# Designing a minibinder for dihydroorotate dehydrogenase

The target is dihydroorotate dehydrogenase from Bacillales.

Target sequence: MASILVVGADHLGNMPEHLADIGFDEVMHMSGRKCQMVRKGIPDKVDAVLVLTDYVNHNLTKAIKQQAKEQEVPIYYAKRSWCSVKKALCACADTCEWLNDRKEALP

Starting binder: SARRAKLDRVYDIMLRRIRRAKSEGELERLEEEAVEEFTKEEGIQPFVVRQMFRLAMQLVRAEN

A model of the two together, with the target as the first chain:
Amino acid sequence: MASILVVGADHLGNMPEHLADIGFDEVMHMSGRKCQMVRKGIPDKVDAVLVLTDYVNHNLTKAIKQQAKEQEVPIYYAKRSWCSVKKALCACADTCEWLNDRKEALP
Amino acid sequence: SARRAKLDRVYDIMLRRIRRAKSEGELERLEEEAVEEFTKEEGIQPFVVRQMFRLAMQLVRAEN
């Protein structure tokens, strides 16, 4: 359905499962290490970029922000916790819960 | 809650528009218009609007 590029951290843990619960069925991951990993760029047809601010260097963040702007892809910033990510993507818990309820109600 | 009620109203509008669409091209146009419209008019984050629309499309497709 929707795709999200997660930038930062070495491992996402349960994050992909949580993102799928709110409609991101495809989760792509870019390690938050060196700027040269940005050479690949933001994949085509990505619906959102999520930057995990605690696990990404400043130069990578700057490069990703510029690329997201050029490609007109929404970019979000959060700490590596589901609580922080929910707040960034949905603005509030009610919105995330609403999305999950609707996804679970599909036949 | 007032937030959930707003999302329900917007979702119902999306469902009505999707049910009336006559082509996949029209659905694509309606999705982009919905993102712009409901972000502006309702203050719903663009990602949320897009997800709502895609869920509504899935629901309508399952009805047929």
């Amino acid at each position: 359905m929707a795709s999200i590029l997660v930038v930062g951290a070495d491992h996402l843990g349960n994050m992909p499962e949580h993102l799928a619960d709110i409609g991101f069925d495809e989760v792509m991951h870019m390690s938050g290490r060196k700027c040269q990993m940005v050479r690949k760029g933001i994949p085509d047809k990505v619906d959102a970029v999520l930057v995990l601010t605690d696990y990404v260097n400043h130069n990578l963040t700057k490069a990703i922000k510029q690329q997201a702007k050029e490609q007109e892809v929404p970019i979000y910033y959060a700490k590596r916790s589901w609580c922080s990510v929910k707040k960034a993507l949905c603005a509030c818990a009610d919105t995330c819960e609403w999305l999950n309820d609707r996804k679970e109600a599909l036949p | 809650s007032a937030r959930r009620a707003k999302l329900d109203r917007v979702y119902d509008i999306m469902l009505r528009r999707i049910r009336r669409a006559k082509s996949e091209g029209e659905l694509e146009r309606l999705e982009e218009e919905a993102v712009e419209e409901f972000t502006k008019e309702e203050g719903i984050q663009p990602f949320v609007v897009r997800q709502m629309f895609r869920l509504a499309m899935q629901l309508v497709r399952a009805e047929n």

All structures and all effects on binding described here are computed, not measured.

## 1. F47W

Binder F47, in helix 3, rests against target I22, F24, Y76 and L89. What happens when it becomes tryptophan?

Prediction: The mutant ranks higher than the starting design and becomes the reference, on which further changes are made. W47 keeps those contacts, reaches target L99 and hydrogen-bonds to the L89 backbone. The larger ring probably fills this hydrophobic patch better, and its NH supplies a donor that phenylalanine lacks.

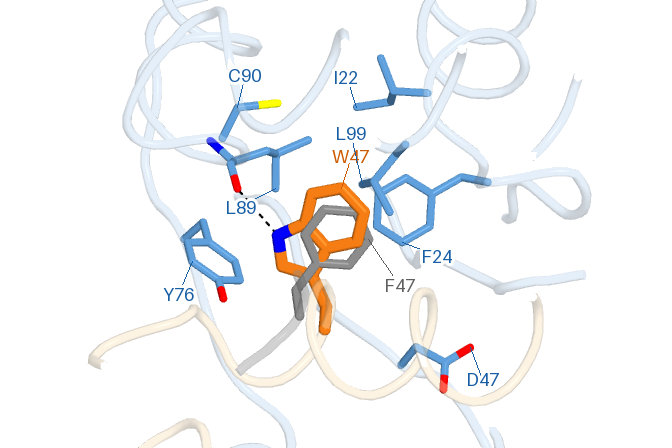
F47W, with the old side chain gray, the new one orange and target residues, including F24, Y76, L89 and L99, blue. These views use one predicted model apiece and draw its polar contacts as dashes; the text goes by what most predictions agree on, which may be fewer bonds.

## 2. Q45S/W47N

Binder loop residue Q45 hydrogen-bonds to the backbone of target A88 and L89, while W47 occupies the hydrophobic patch. How do two smaller polar residues fare?

Prediction: They rank far lower, and the reference stays. Neither holds a lasting contact with the target. Losing the ring is a plausible cause, though the pair does not separate the two effects.

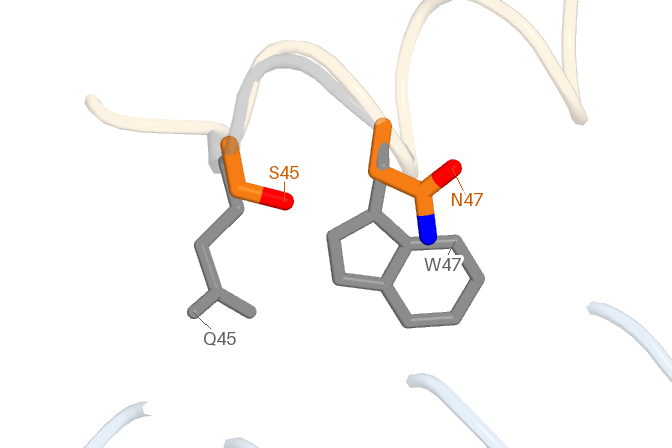
Q45S/W47N, with the old binder laid onto the new pose and no target residue near enough to draw.

## 3. L7H

In binder helix 1, L7 lies against target W98. What does histidine do here?

Prediction: L7H ranks lower and is dropped. H7 still touches W98, but binder S1, R3 and R4 lose contacts with target D94. A more polar, rigid side chain may seat this end of the helix less well.

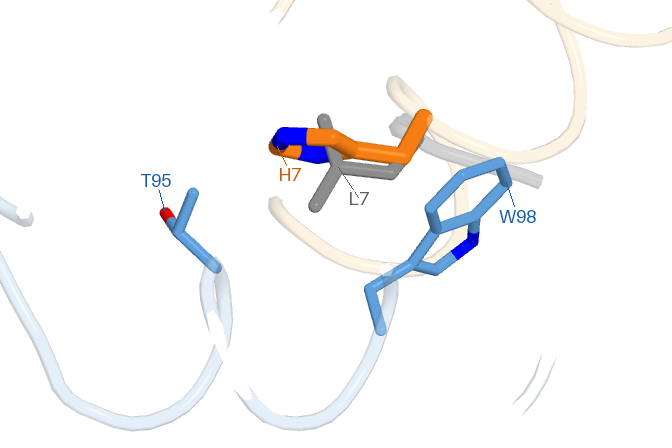
L7H beside target T95 and W98.

## 4. Q51E

Binder Q51, in helix 3, touches target A2 and hydrogen-bonds to the G23 backbone. What follows from making it acidic?

Prediction: The rank is about the same, so Q51 stays. E51 meets target M1 and L99 and bonds to the A2 backbone, apparently an even trade.

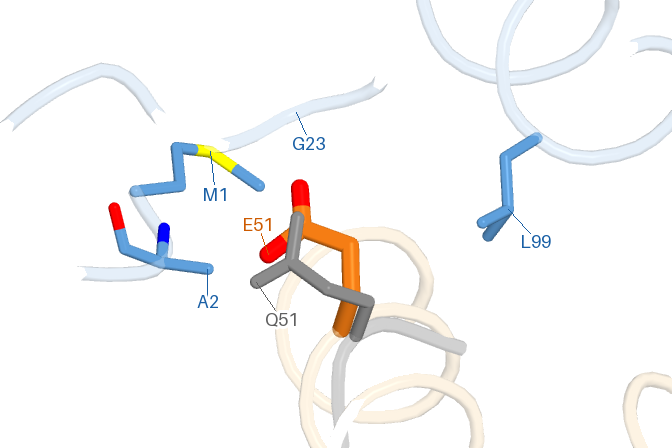
Q51E with target M1, A2, G23 and L99.

## 5. W47V

Binder W47 contacts target I22, F24, Y76, L89 and L99. How does valine, also hydrophobic, compare?

Prediction: Valine ranks lower, and tryptophan is retained. V47 touches F24, Y76 and L89, and its backbone bonds to Y76, but it loses I22, L99 and the bond to L89. Hydrophobicity without reach seems insufficient here.

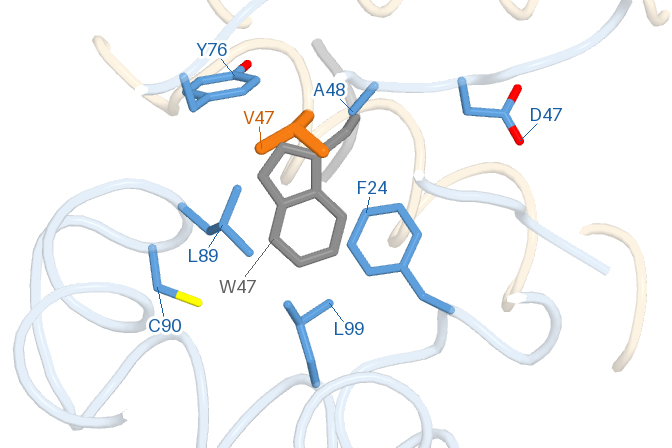
W47V among target residues including F24, Y76, L89 and L99.

## 6. R4Q/L7F

In binder helix 1, R4 touches target D94 and W98 and forms a salt bridge with D101, while L7 also meets W98. What comes of glutamine and phenylalanine in their places?

Prediction: The pair ranks lower and is set aside. Q4 keeps the packing without the salt bridge, and F7 touches target T95 as well as W98. Either the missing charge or the added bulk could be responsible.

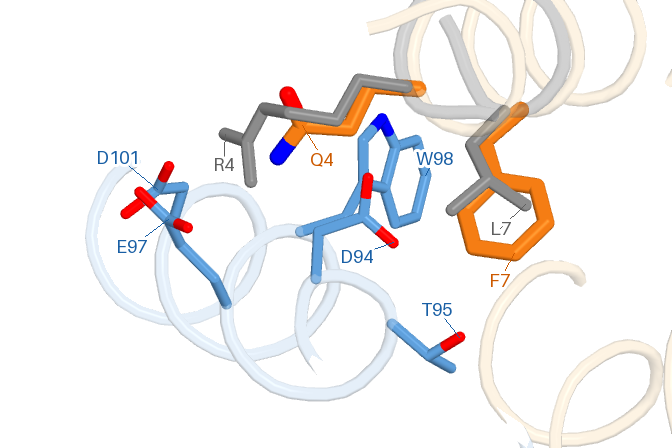
R4Q/L7F with target D94, T95, W98 and D101.

## 7. L55I

Binder L55, in helix 3, sits against target K103 and L106. How does its isomer do?

Prediction: Isoleucine ranks about level and is not adopted. It keeps both contacts and adds target R102, suggesting that either branching pattern fits.

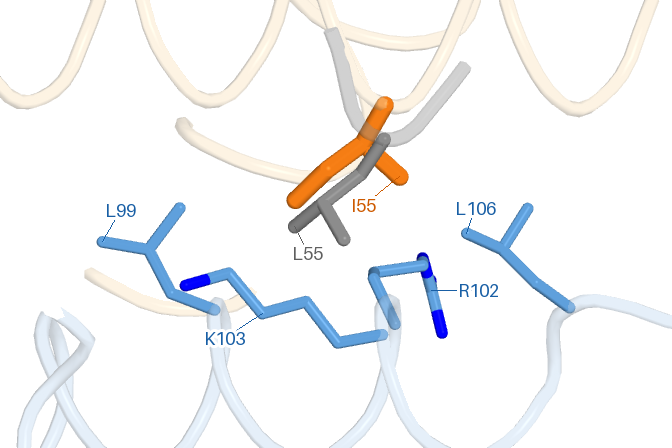
L55I near target L99, R102, K103 and L106.

## 8. Q51V

Binder Q51 contacts target A2 and bonds to the G23 backbone. What is the effect of a small nonpolar residue?

Prediction: Q51V ranks higher and becomes the reference. V51 gives up the hydrogen bond and nestles against target L99. Glutamate also reaches L99 without benefit, so the gain probably reflects valine's compact, hydrophobic character.

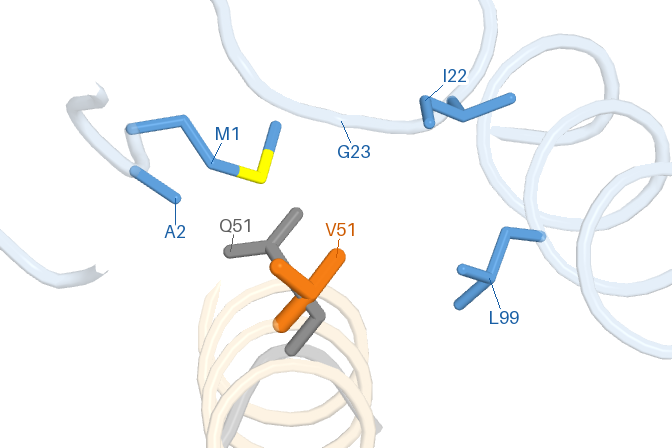
Q51V with target A2, I22, G23 and L99.

## 9. Q45M

Binder Q45 now hydrogen-bonds to the backbone of target L89. Where does methionine place the design?

Prediction: It roughly ties with the reference, which stands. M45 lies along target L89, C90 and A91, and this packing may offset the lost bond.

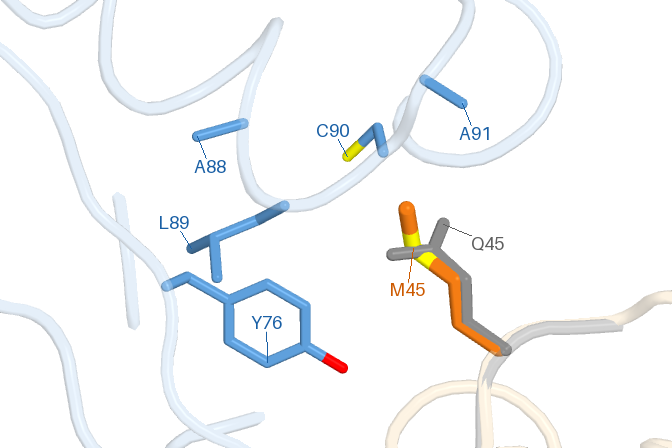
Q45M beside target L89, C90 and A91.

## 10. R3F/L7K

In binder helix 1, R3 touches target D94 and bonds to T95, and L7 adjoins target W98. What if the first turns aromatic and the second positive?

Prediction: The mutant ranks far lower and is discarded. The binder adopts another pose, with F3 making no consistent contact and K7 only grazing target C90, A91 and C92. A charge beside W98 may be unfavorable, but neither change is tested alone.

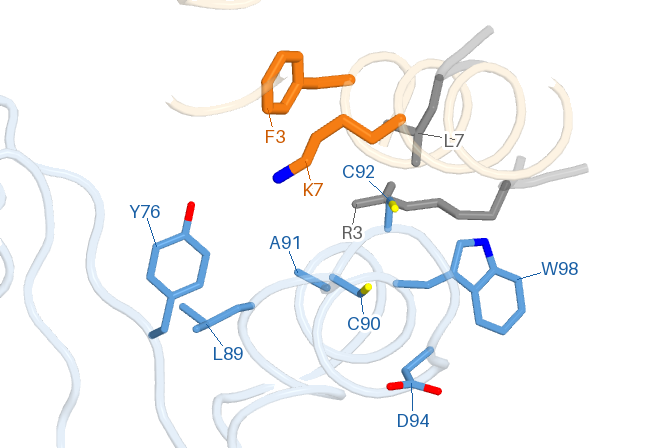
R3F/L7K with target residues including C90, A91, C92 and W98.

## 11. D8R

Binder D8, in helix 1, hydrogen-bonds to target W98 and forms a salt bridge with R102. What does reversing its charge do?

Prediction: D8R ranks far lower, so aspartate remains. The pose shifts, and R8 finds no stable partner. Arginine probably cannot replace the hydrogen-bond acceptor and would repel R102.

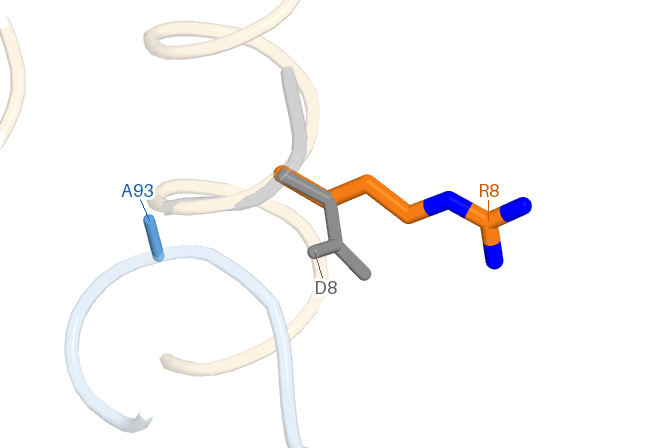
D8R near target A93, with the old binder laid onto the new pose.

## 12. R54N/Q58M

In binder helix 3, R54 touches target M1 and forms a salt bridge with D47, while Q58 touches target M1 and L106. How do asparagine and methionine compare?

Prediction: Together they rank far higher and form the new reference. N54 hydrogen-bonds to target D25 and the M1 backbone, and M58 leans on L106. Binder E31 and R50 also gain contacts with M1. A short polar group may suit the target's N-terminus, and methionine its leucine, but neither change can claim the credit alone.

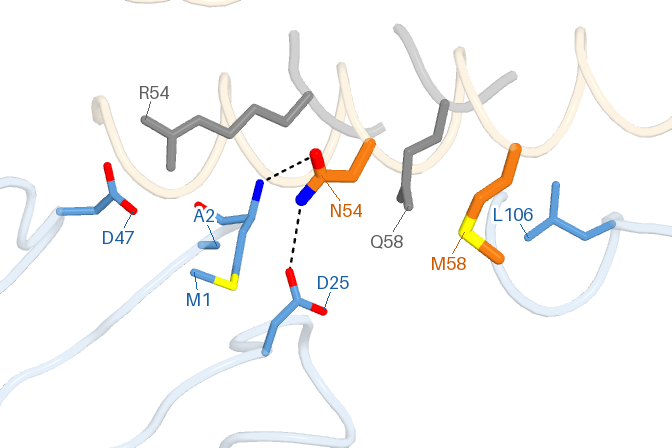
R54N/Q58M with target M1, D25, D47 and L106.

## 13. M52E

Binder M52, in helix 3, presses against target W98. What happens with glutamate there?

Prediction: The design ranks far lower, and M52 is kept. The binder cannot be placed reliably, so its contacts are unknown. Burying a charge against tryptophan is a likely problem.

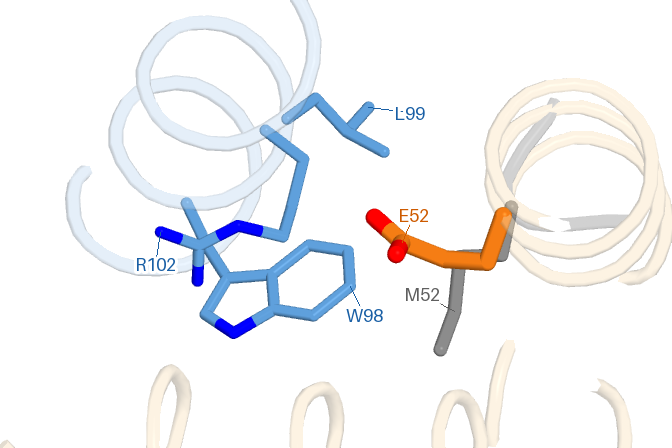
M52E laid onto the reference pose, with target W98, L99 and R102.

## 14. R3E

Binder R3 now lies against target C92 and D94. How does the opposite charge fare?

Prediction: The rank hardly moves, and the reference is unchanged. E3 keeps both contacts, suggesting that charge matters little here.

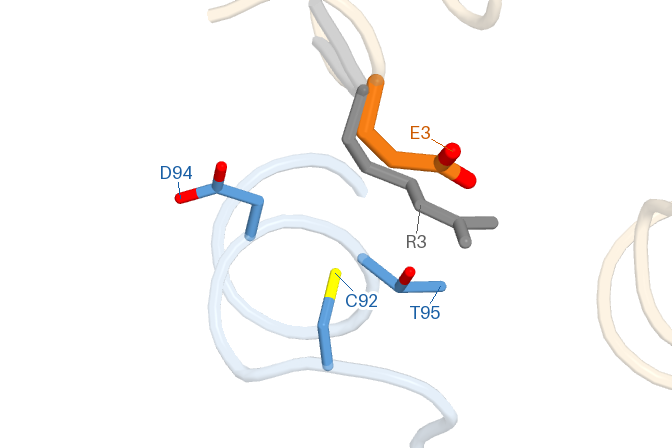
R3E beside target C92, D94 and T95.

## 15. R3K/M52E

Binder R3 contacts target C92 and D94, and M52 contacts target W98. What results from pairing lysine with glutamate?

Prediction: This mutant ranks far lower and is rejected. No dependable pose emerges. M52E does the same by itself, so it probably accounts for the drop.

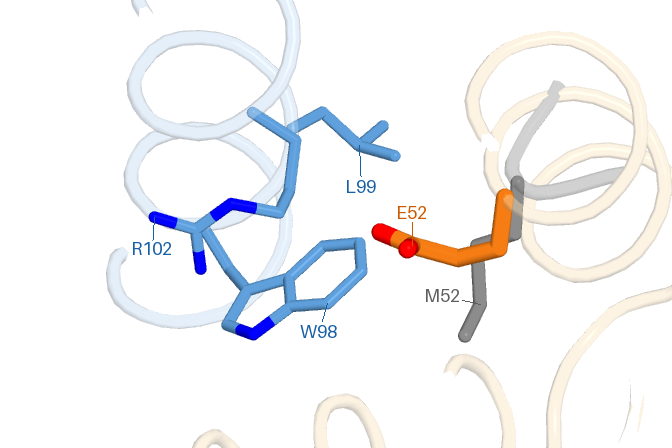
M52E in the double mutant, laid onto the reference pose, with target W98, L99 and R102.

## 16. R3I

What if binder R3, next to target C92 and D94, becomes hydrophobic?

Prediction: R3I ranks on a par with the reference and is not carried forward. I3 retains only the C92 contact, which again points to a tolerant position.

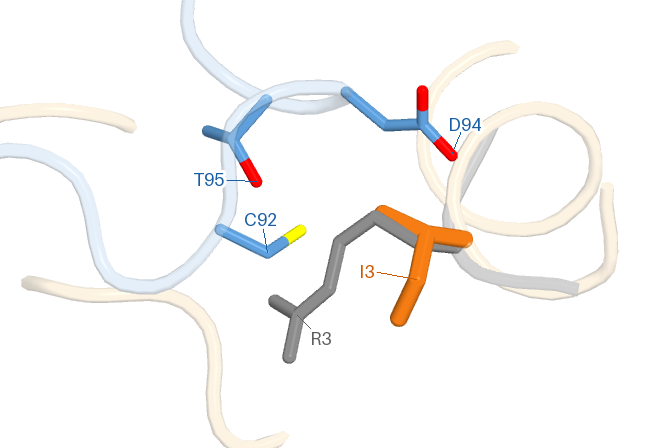
R3I with target C92, D94 and T95.

## The resulting design

The best design is mutant 12, which carries F47W/Q51V/R54N/Q58M and ranks far higher than the start in predicted binding.

Final sequence: SARRAKLDRVYDIMLRRIRRAKSEGELERLEEEAVEEFTKEEGIQPWVVRVMFNLAMMLVRAEN

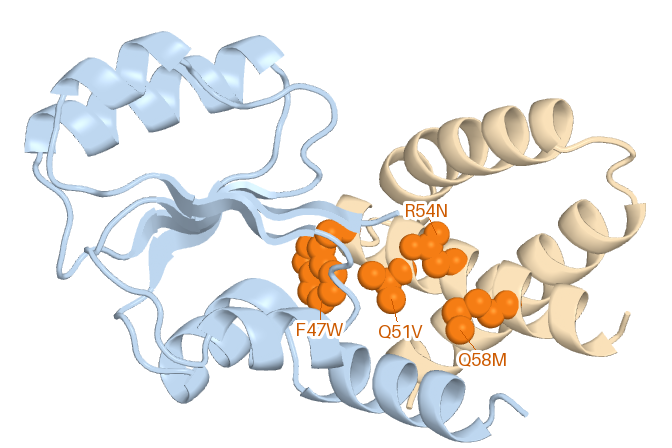
The final complex, with the target pale blue, the binder pale orange and the changed side chains as orange spheres.

## What this target wants

The predictions favor a hydrophobic center on binder helix 3: tryptophan at 47 for the patch around target F24, Y76 and L89, a compact nonpolar residue at 51 for target L99, and methionine at 52 for target W98. They also favor binder N54 and M58 as a pair, offering hydrogen bonds to target M1 and D25 and packing against L106.

On binder helix 1, they favor leucine at 7 and an acidic residue at 8, facing target W98 and R102. Binder R4 may help through its salt bridge, though it is never changed alone. Positions 3, 45 and 55 tolerate the single changes tried.

The changes to avoid, by these predictions, are a small residue at 47, a negative charge at 52, a positive charge at 8 and, probably, polar or bulky replacements at 7.